The starting design is a helical minibinder of 84 residues that lays its first two helices across the strands of its target, a Mycoplasmatota peptide transporter or possibly one domain of it. All structures and binding effects here are predicted from modelled interfaces, and none is measured.

Target sequence: MLGIDITKISRFNKPTKAFIKKILHPKEILKYENEEDKSLFLASRWAIKESLYKANNKYFHFNKINIEKKDNKYVFEEFQISTSKEEDYYIAVVTKGK

Starting design: MKDDKEKLQAIYRLLYRLAIKFYKQNGGDKELLKELVEAFFASTGFKFSSKELLEEYIEMIADASSSDESFDKFFEKALKLRRR

The predicted pose of the binder on its target:
Amino acid sequence: MLGIDITKISRFNKPTKAFIKKILHPKEILKYENEEDKSLFLASRWAIKESLYKANNKYFHFNKINIEKKDNKYVFEEFQISTSKEEDYYIAVVTKGK
Amino acid sequence: MKDDKEKLQAIYRLLYRLAIKFYKQNGGDKELLKELVEAFFASTGFKFSSKELLEEYIEMIADASSSDESFDKFFEKALKLRRR
Repeated sequence: MLGIDITKISRFNKPTKAFIKKILHPKEILKYENEEDKSLFLASRWAIKESLYKANNKYFHFNKINIEKKDNKYVFEEFQISTSKEEDYYIAVVTKGK
Repeated sequence: MKDDKEKLQAIYRLLYRLAIKFYKQNGGDKELLKELVEAFFASTGFKFSSKELLEEYIEMIADASSSDESFDKFFEKALKLRRR
């Protein structure tokens, strides 16, 4: 099971409050409010959650998904999550069942 | 025209950075790496000219994941492989 998504970071330069509440889990909103690069934070969570949805459509409520970052690694359930950034592009891949 | 080439190179750099990281994080699973590479290129509309070329990319990425080689050196090799 594998999902992948690429997005532009600049898509998230001026998000509405409604968009933020729809995409981010309440715990993630707390982290988002203190982020220096808010666009990058949103892009990362969007790309990971889109990848989760593509891997398994049961992950359609993005604001119920709390992605944590521990030791510079993104953590959610038993998924392995890899990300990369180049210029204005951000990519995520998630896999499960290894 | 120039903007399109730079955009494409940025996307390929993004793929290769992800692929190297992904391979290391998954304990060197080449079949899983192949799924990633195929999924990425399918999403961009790119098709490999041969199965052998895809396998060359997989081996090159695997070698890079265990090397002290800089990413820029790796990317130069990847560009040369694509031109063949």

On binder helix 1, L14, L18 and F22 cover a surface that includes target S82, S84, I91 and V93, while R17 pairs with target E86. From helix 2, L36 and F40 rest against target I4, I91 and V93.

If A10I and S43R are introduced, the predicted verdict for binding is improvement. On helix 1, A10 meets only target Y89, whereas the larger I10 also reaches E86 and E87. On helix 2, S43 has no steady partner, but R43 forms a salt bridge with target D5 and a hydrogen bond to the I6 backbone, despite lying near the target's positive K54. Binder L14 loses contact with target S84 and I91. Either change could explain the gain, and both are kept.

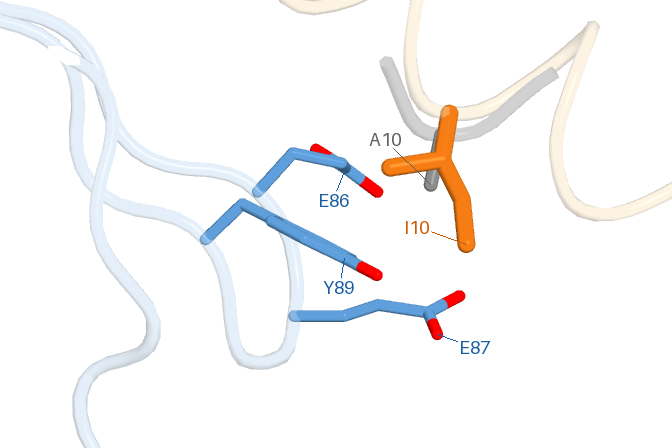
A10I beside target E86, E87 and Y89, with the old side chain gray, the new one orange and target residues blue. Dashes in these pictures mark polar contacts in a single prediction; the description keeps to bonds found in a majority of the models.

For binding to the target, Q25A is predicted to be beneficial. This helix 1 position gives up a hydrogen bond to target S82 and settles against Q80. A small, helix-favoring side chain may be worth more here than a flexible polar one. A25 is carried forward.

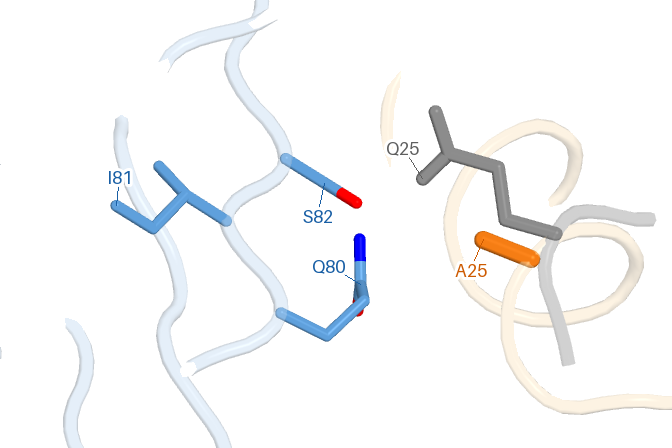
Q25A with target Q80, I81 and S82.

R13W with L18F makes predicted binding much weaker, and the binder cannot be placed reliably. In the best design so far, R13 forms a salt bridge with target E86, and L18 sits among target S82, T83, S84, I91 and V93. Lost charge or crowding along helix 1 could be responsible.

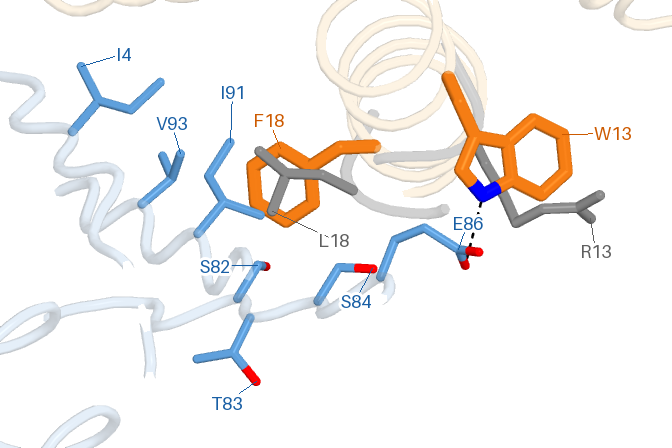
L18F and R13W with target S82, S84, E86, I91 and V93.

With I10Y and A25M, the computed verdict is a large impairment. Y10 keeps target E86 and E87 but loses Y89, while M25 reaches only target Q80, as alanine does. A salt bridge between binder K2 and target E87 also disappears. Neither larger side chain finds a new partner.

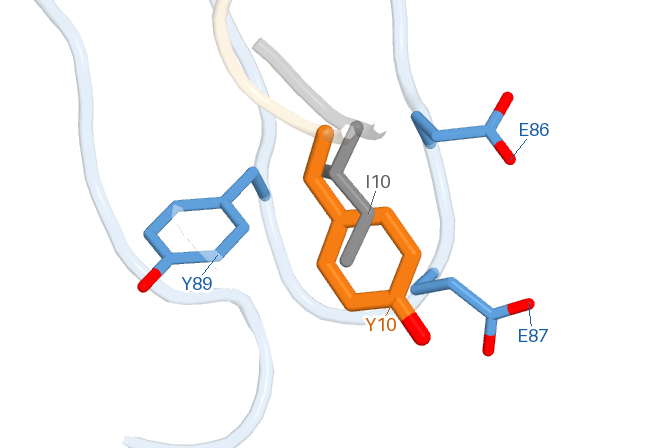
I10Y with target E86, E87 and Y89.

For modelled binding, R13T with A39D is strongly detrimental. T13 still touches target E86 but cannot pair with its charge, and D39 on helix 2 puts a carboxylate against the hydrophobic target I4. Binder R43 loses its polar links to target D5 and I6, and binder R17 its bond to the target K85 backbone. These costs apparently outweigh gains at binder L14.

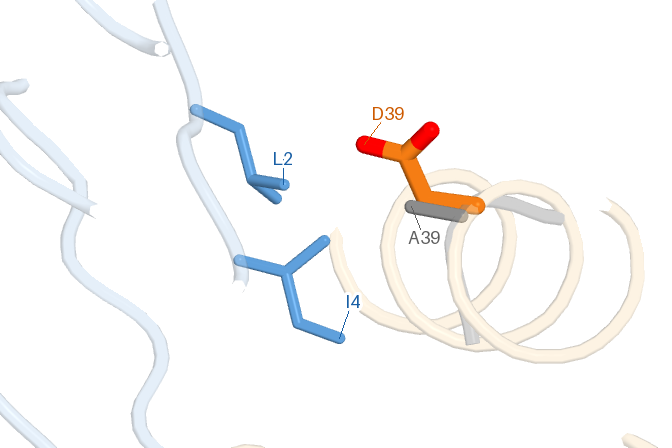
A39D with target L2 and I4.

L14R with N26A makes expected binding far weaker, leaving no trustworthy model of the complex. L14 lies against target K85, E86 and Y89, where a long, charged arginine may not fit. Alanine also removes the amide through which binder N26 bonds to target Q80.

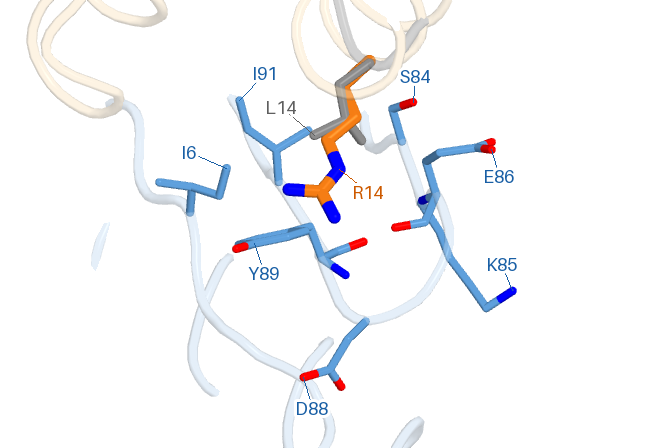
L14R laid onto the earlier design's pose, among target I6, K85, E86, Y89 and I91.

If L14R comes with E35D instead, the prediction is again a large impairment, with the binder's placement uncertain. E35 on helix 2 only grazes target L2, so suspicion falls on the shared arginine, although it is not tested alone.

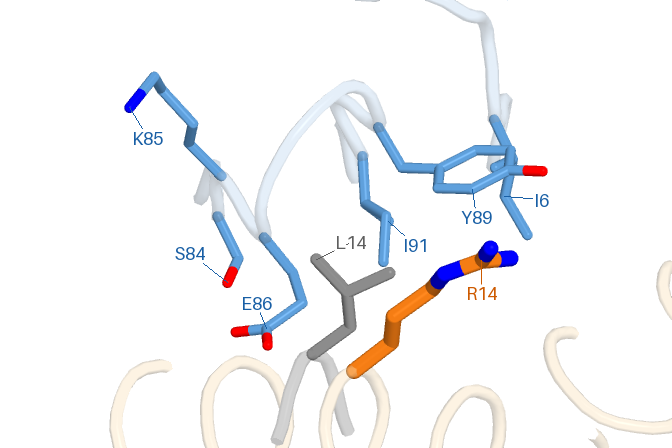
L14R with target I6, S84, K85, E86, Y89 and I91.

For predicted binding, I11L with R17K is beneficial. K17 preserves arginine's salt bridge to target E86 and hydrogen bond to the K85 backbone. Position 11, also on helix 1, has no steady target contact on either side of this comparison, and binder K2 loses its bridge to target E87. The contacts do not explain the gain. Both changes join the best design so far.

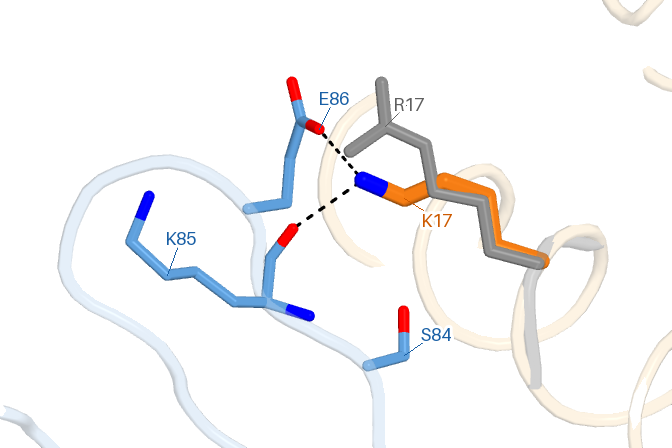
R17K with target S84, K85 and E86.

F22W with L36F makes computed binding much weaker. W22 retains target S82, V93 and T95, and F36 adds target I4 to V93. However, binder K17 loses its backbone bond to target K85, and binder N26 no longer rests against target Q80. The larger rings may push neighboring contacts apart.

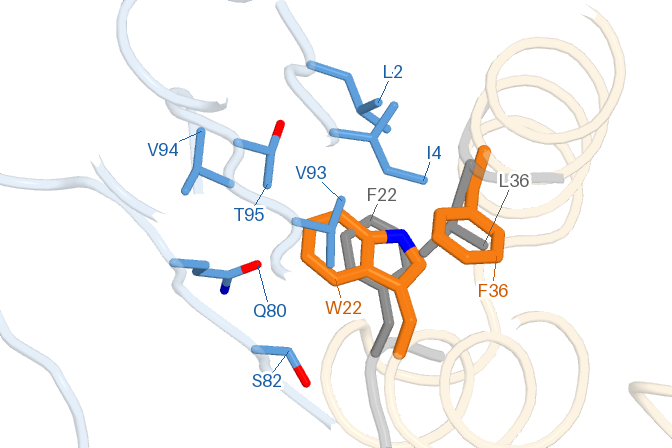
F22W and L36F with target I4, Q80, S82, V93 and T95.

If K17S and A25Q are introduced, the predicted verdict is impairment. S17 bonds to target S84 but gives up both K85 and E86. Q25 recovers its bond to target S82, while binder positions 25 and 26 lose their packing against target Q80. The earlier gain from Q25A suggests that its reversal contributes.

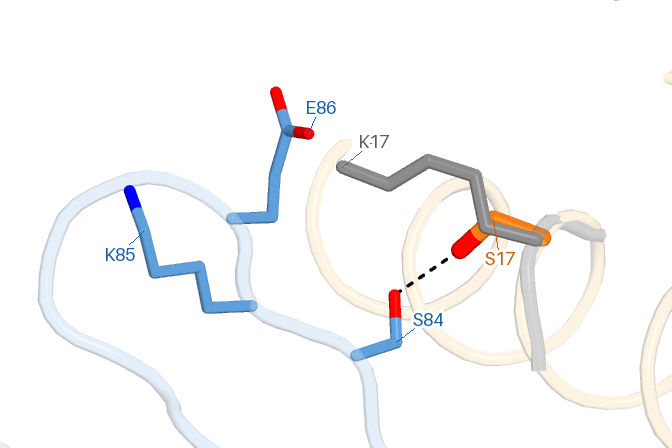
K17S with target S84, K85 and E86.

For binding to the target, E35Q with F75H is modelled as beneficial. Glutamate at binder position 35 brushes target M1 and L2, and glutamine brushes only L2. Position 75 on helix 4 has no steady target contact before or after. The contacts offer no clear reason for the improvement, and both changes are kept.

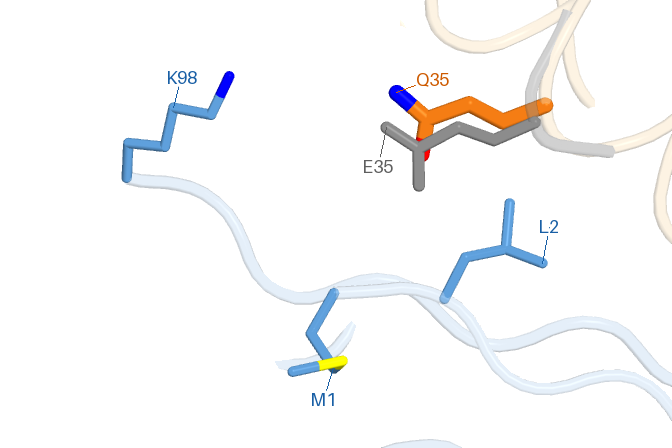
E35Q with target M1, L2 and K98.

L14Y with K21Y makes predicted binding far weaker, and no dependable arrangement emerges. In the best design so far, L14 fits against target S84, K85, E86 and I91, and binder K21 bonds to the target T83 backbone. Two tyrosines may be too bulky for this face of helix 1.

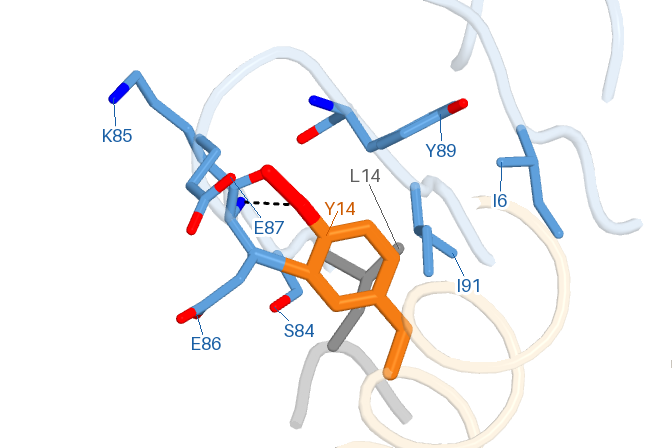
L14Y with target S84, K85, E86, Y89 and I91.

With F22I and F40Y, the expected verdict is a large impairment. I22 loses target T95, and binder A25 and N26 lose their packing against target Q80. Y40 adds target I6 to I4 and I91, but brings a hydroxyl into hydrophobic surroundings. Either the shorter reach or the added polarity could hurt.

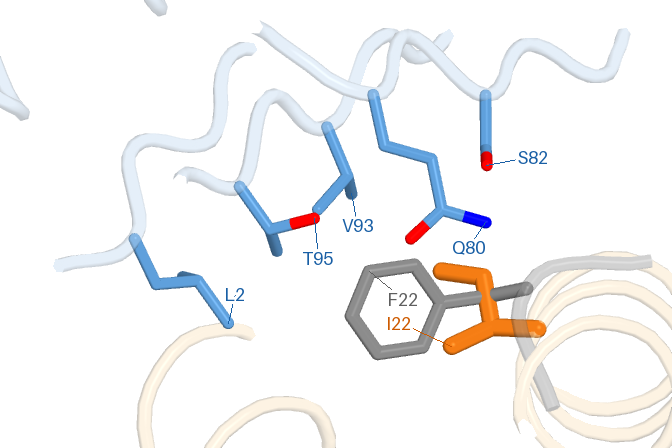
F22I with target Q80, S82, V93 and T95.

For computed binding, I10R with F22V is strongly detrimental. R10 keeps isoleucine's partners and adds a salt bridge to target E87. V22, however, loses target T95 and only skims S82 and V93. Although binder L32 now meets target T95, packing against Q80 is lost again, suggesting that the phenylalanine ring helps seat this end of helix 1.

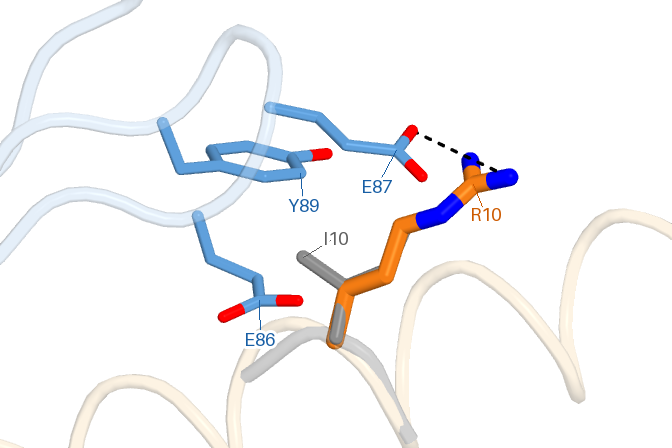
I10R with target E86, E87 and Y89.

L14N makes predicted binding about the same. N14 keeps leucine's neighbors and adds hydrogen bonds to target S84 and the backbone of K85 and Y89. Asparagine is close to leucine in size, and these bonds may just repay the cost of taking its amide out of water. L14 stays.

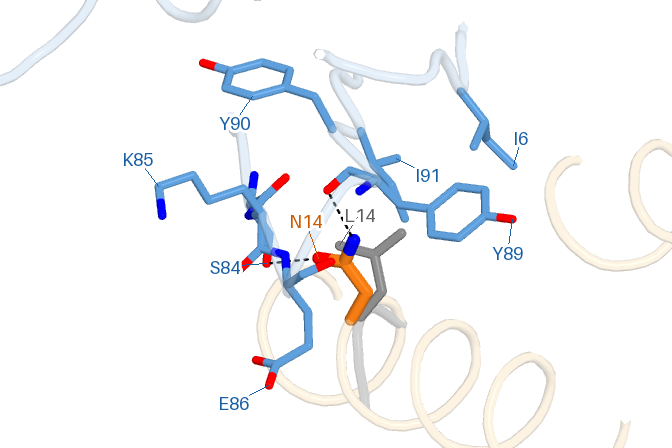
L14N with target S84, K85, E86, Y89 and I91.

If K7S and R13A are introduced, the modelled verdict is impairment. Early in helix 1, S7 only grazes target Y89, which lysine lies against. A13 still touches target E86 but loses the salt bridge. Binder L14 gains a backbone bond to target S84 as binder L18 loses contact with it. Either shortened side chain could account for the decline.

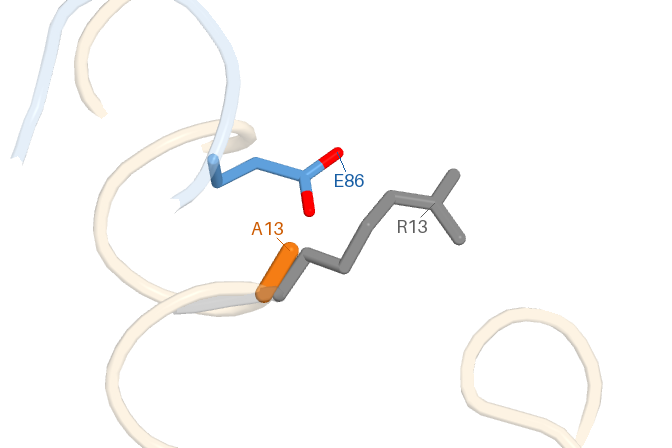
R13A with target E86.

For predicted binding, K17L with N26S is strongly detrimental. Leucine cannot supply lysine's salt bridge to target E86 or its bond to the K85 backbone, and makes only glancing contact. The shorter S26 loses the hydrogen bond to target Q80. Removing polar links at both sites probably explains the drop.

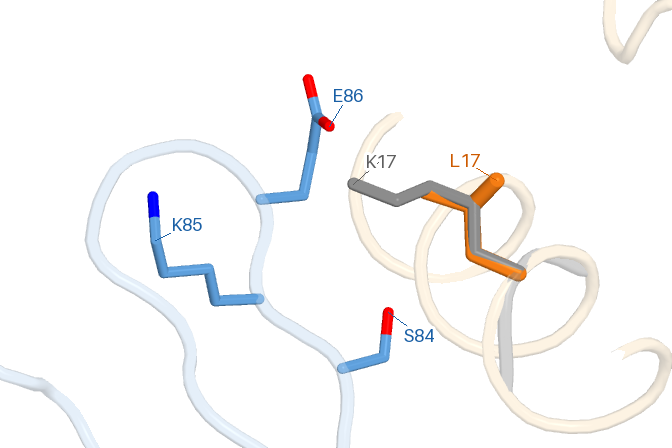
K17L with target S84, K85 and E86.

The best design overall carries A10I, I11L, R17K, Q25A, E35Q, S43R and F75H. It is predicted to bind far better than the start, through a confidently modelled interface in which binder L11 also touches target Y89.

Final design: MKDDKEKLQILYRLLYKLAIKFYKANGGDKELLKQLVEAFFARTGFKFSSKELLEEYIEMIADASSSDESFDKFHEKALKLRRR

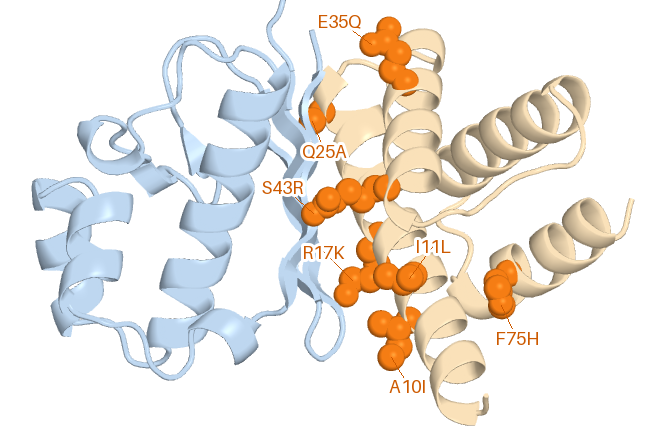
The final complex, with the target pale blue, the binder pale orange and side chains that differ from the start as orange spheres.

The predictions favor a closely fitted hydrophobic face, made of binder L14, L18, F22, L36 and F40, over the target strands bearing I4, I91 and V93. Position 14 accepts leucine or the similarly sized asparagine. Phenylalanine appears best at 22, although every replacement comes with a second change. At 25, alanine is favored over glutamine.

Around that face, the favored designs place binder I10 against target Y89, positive side chains at binder 13 and 17 beside target E86, and binder R43 beside target D5. Binder K21 and N26 supply hydrogen bonds to target T83 and Q80. The paired changes suggest avoiding extra bulk at binder 14, 18, 22 and 36, smaller side chains at 22, an acid against target I4, and loss of the charges that meet target E86.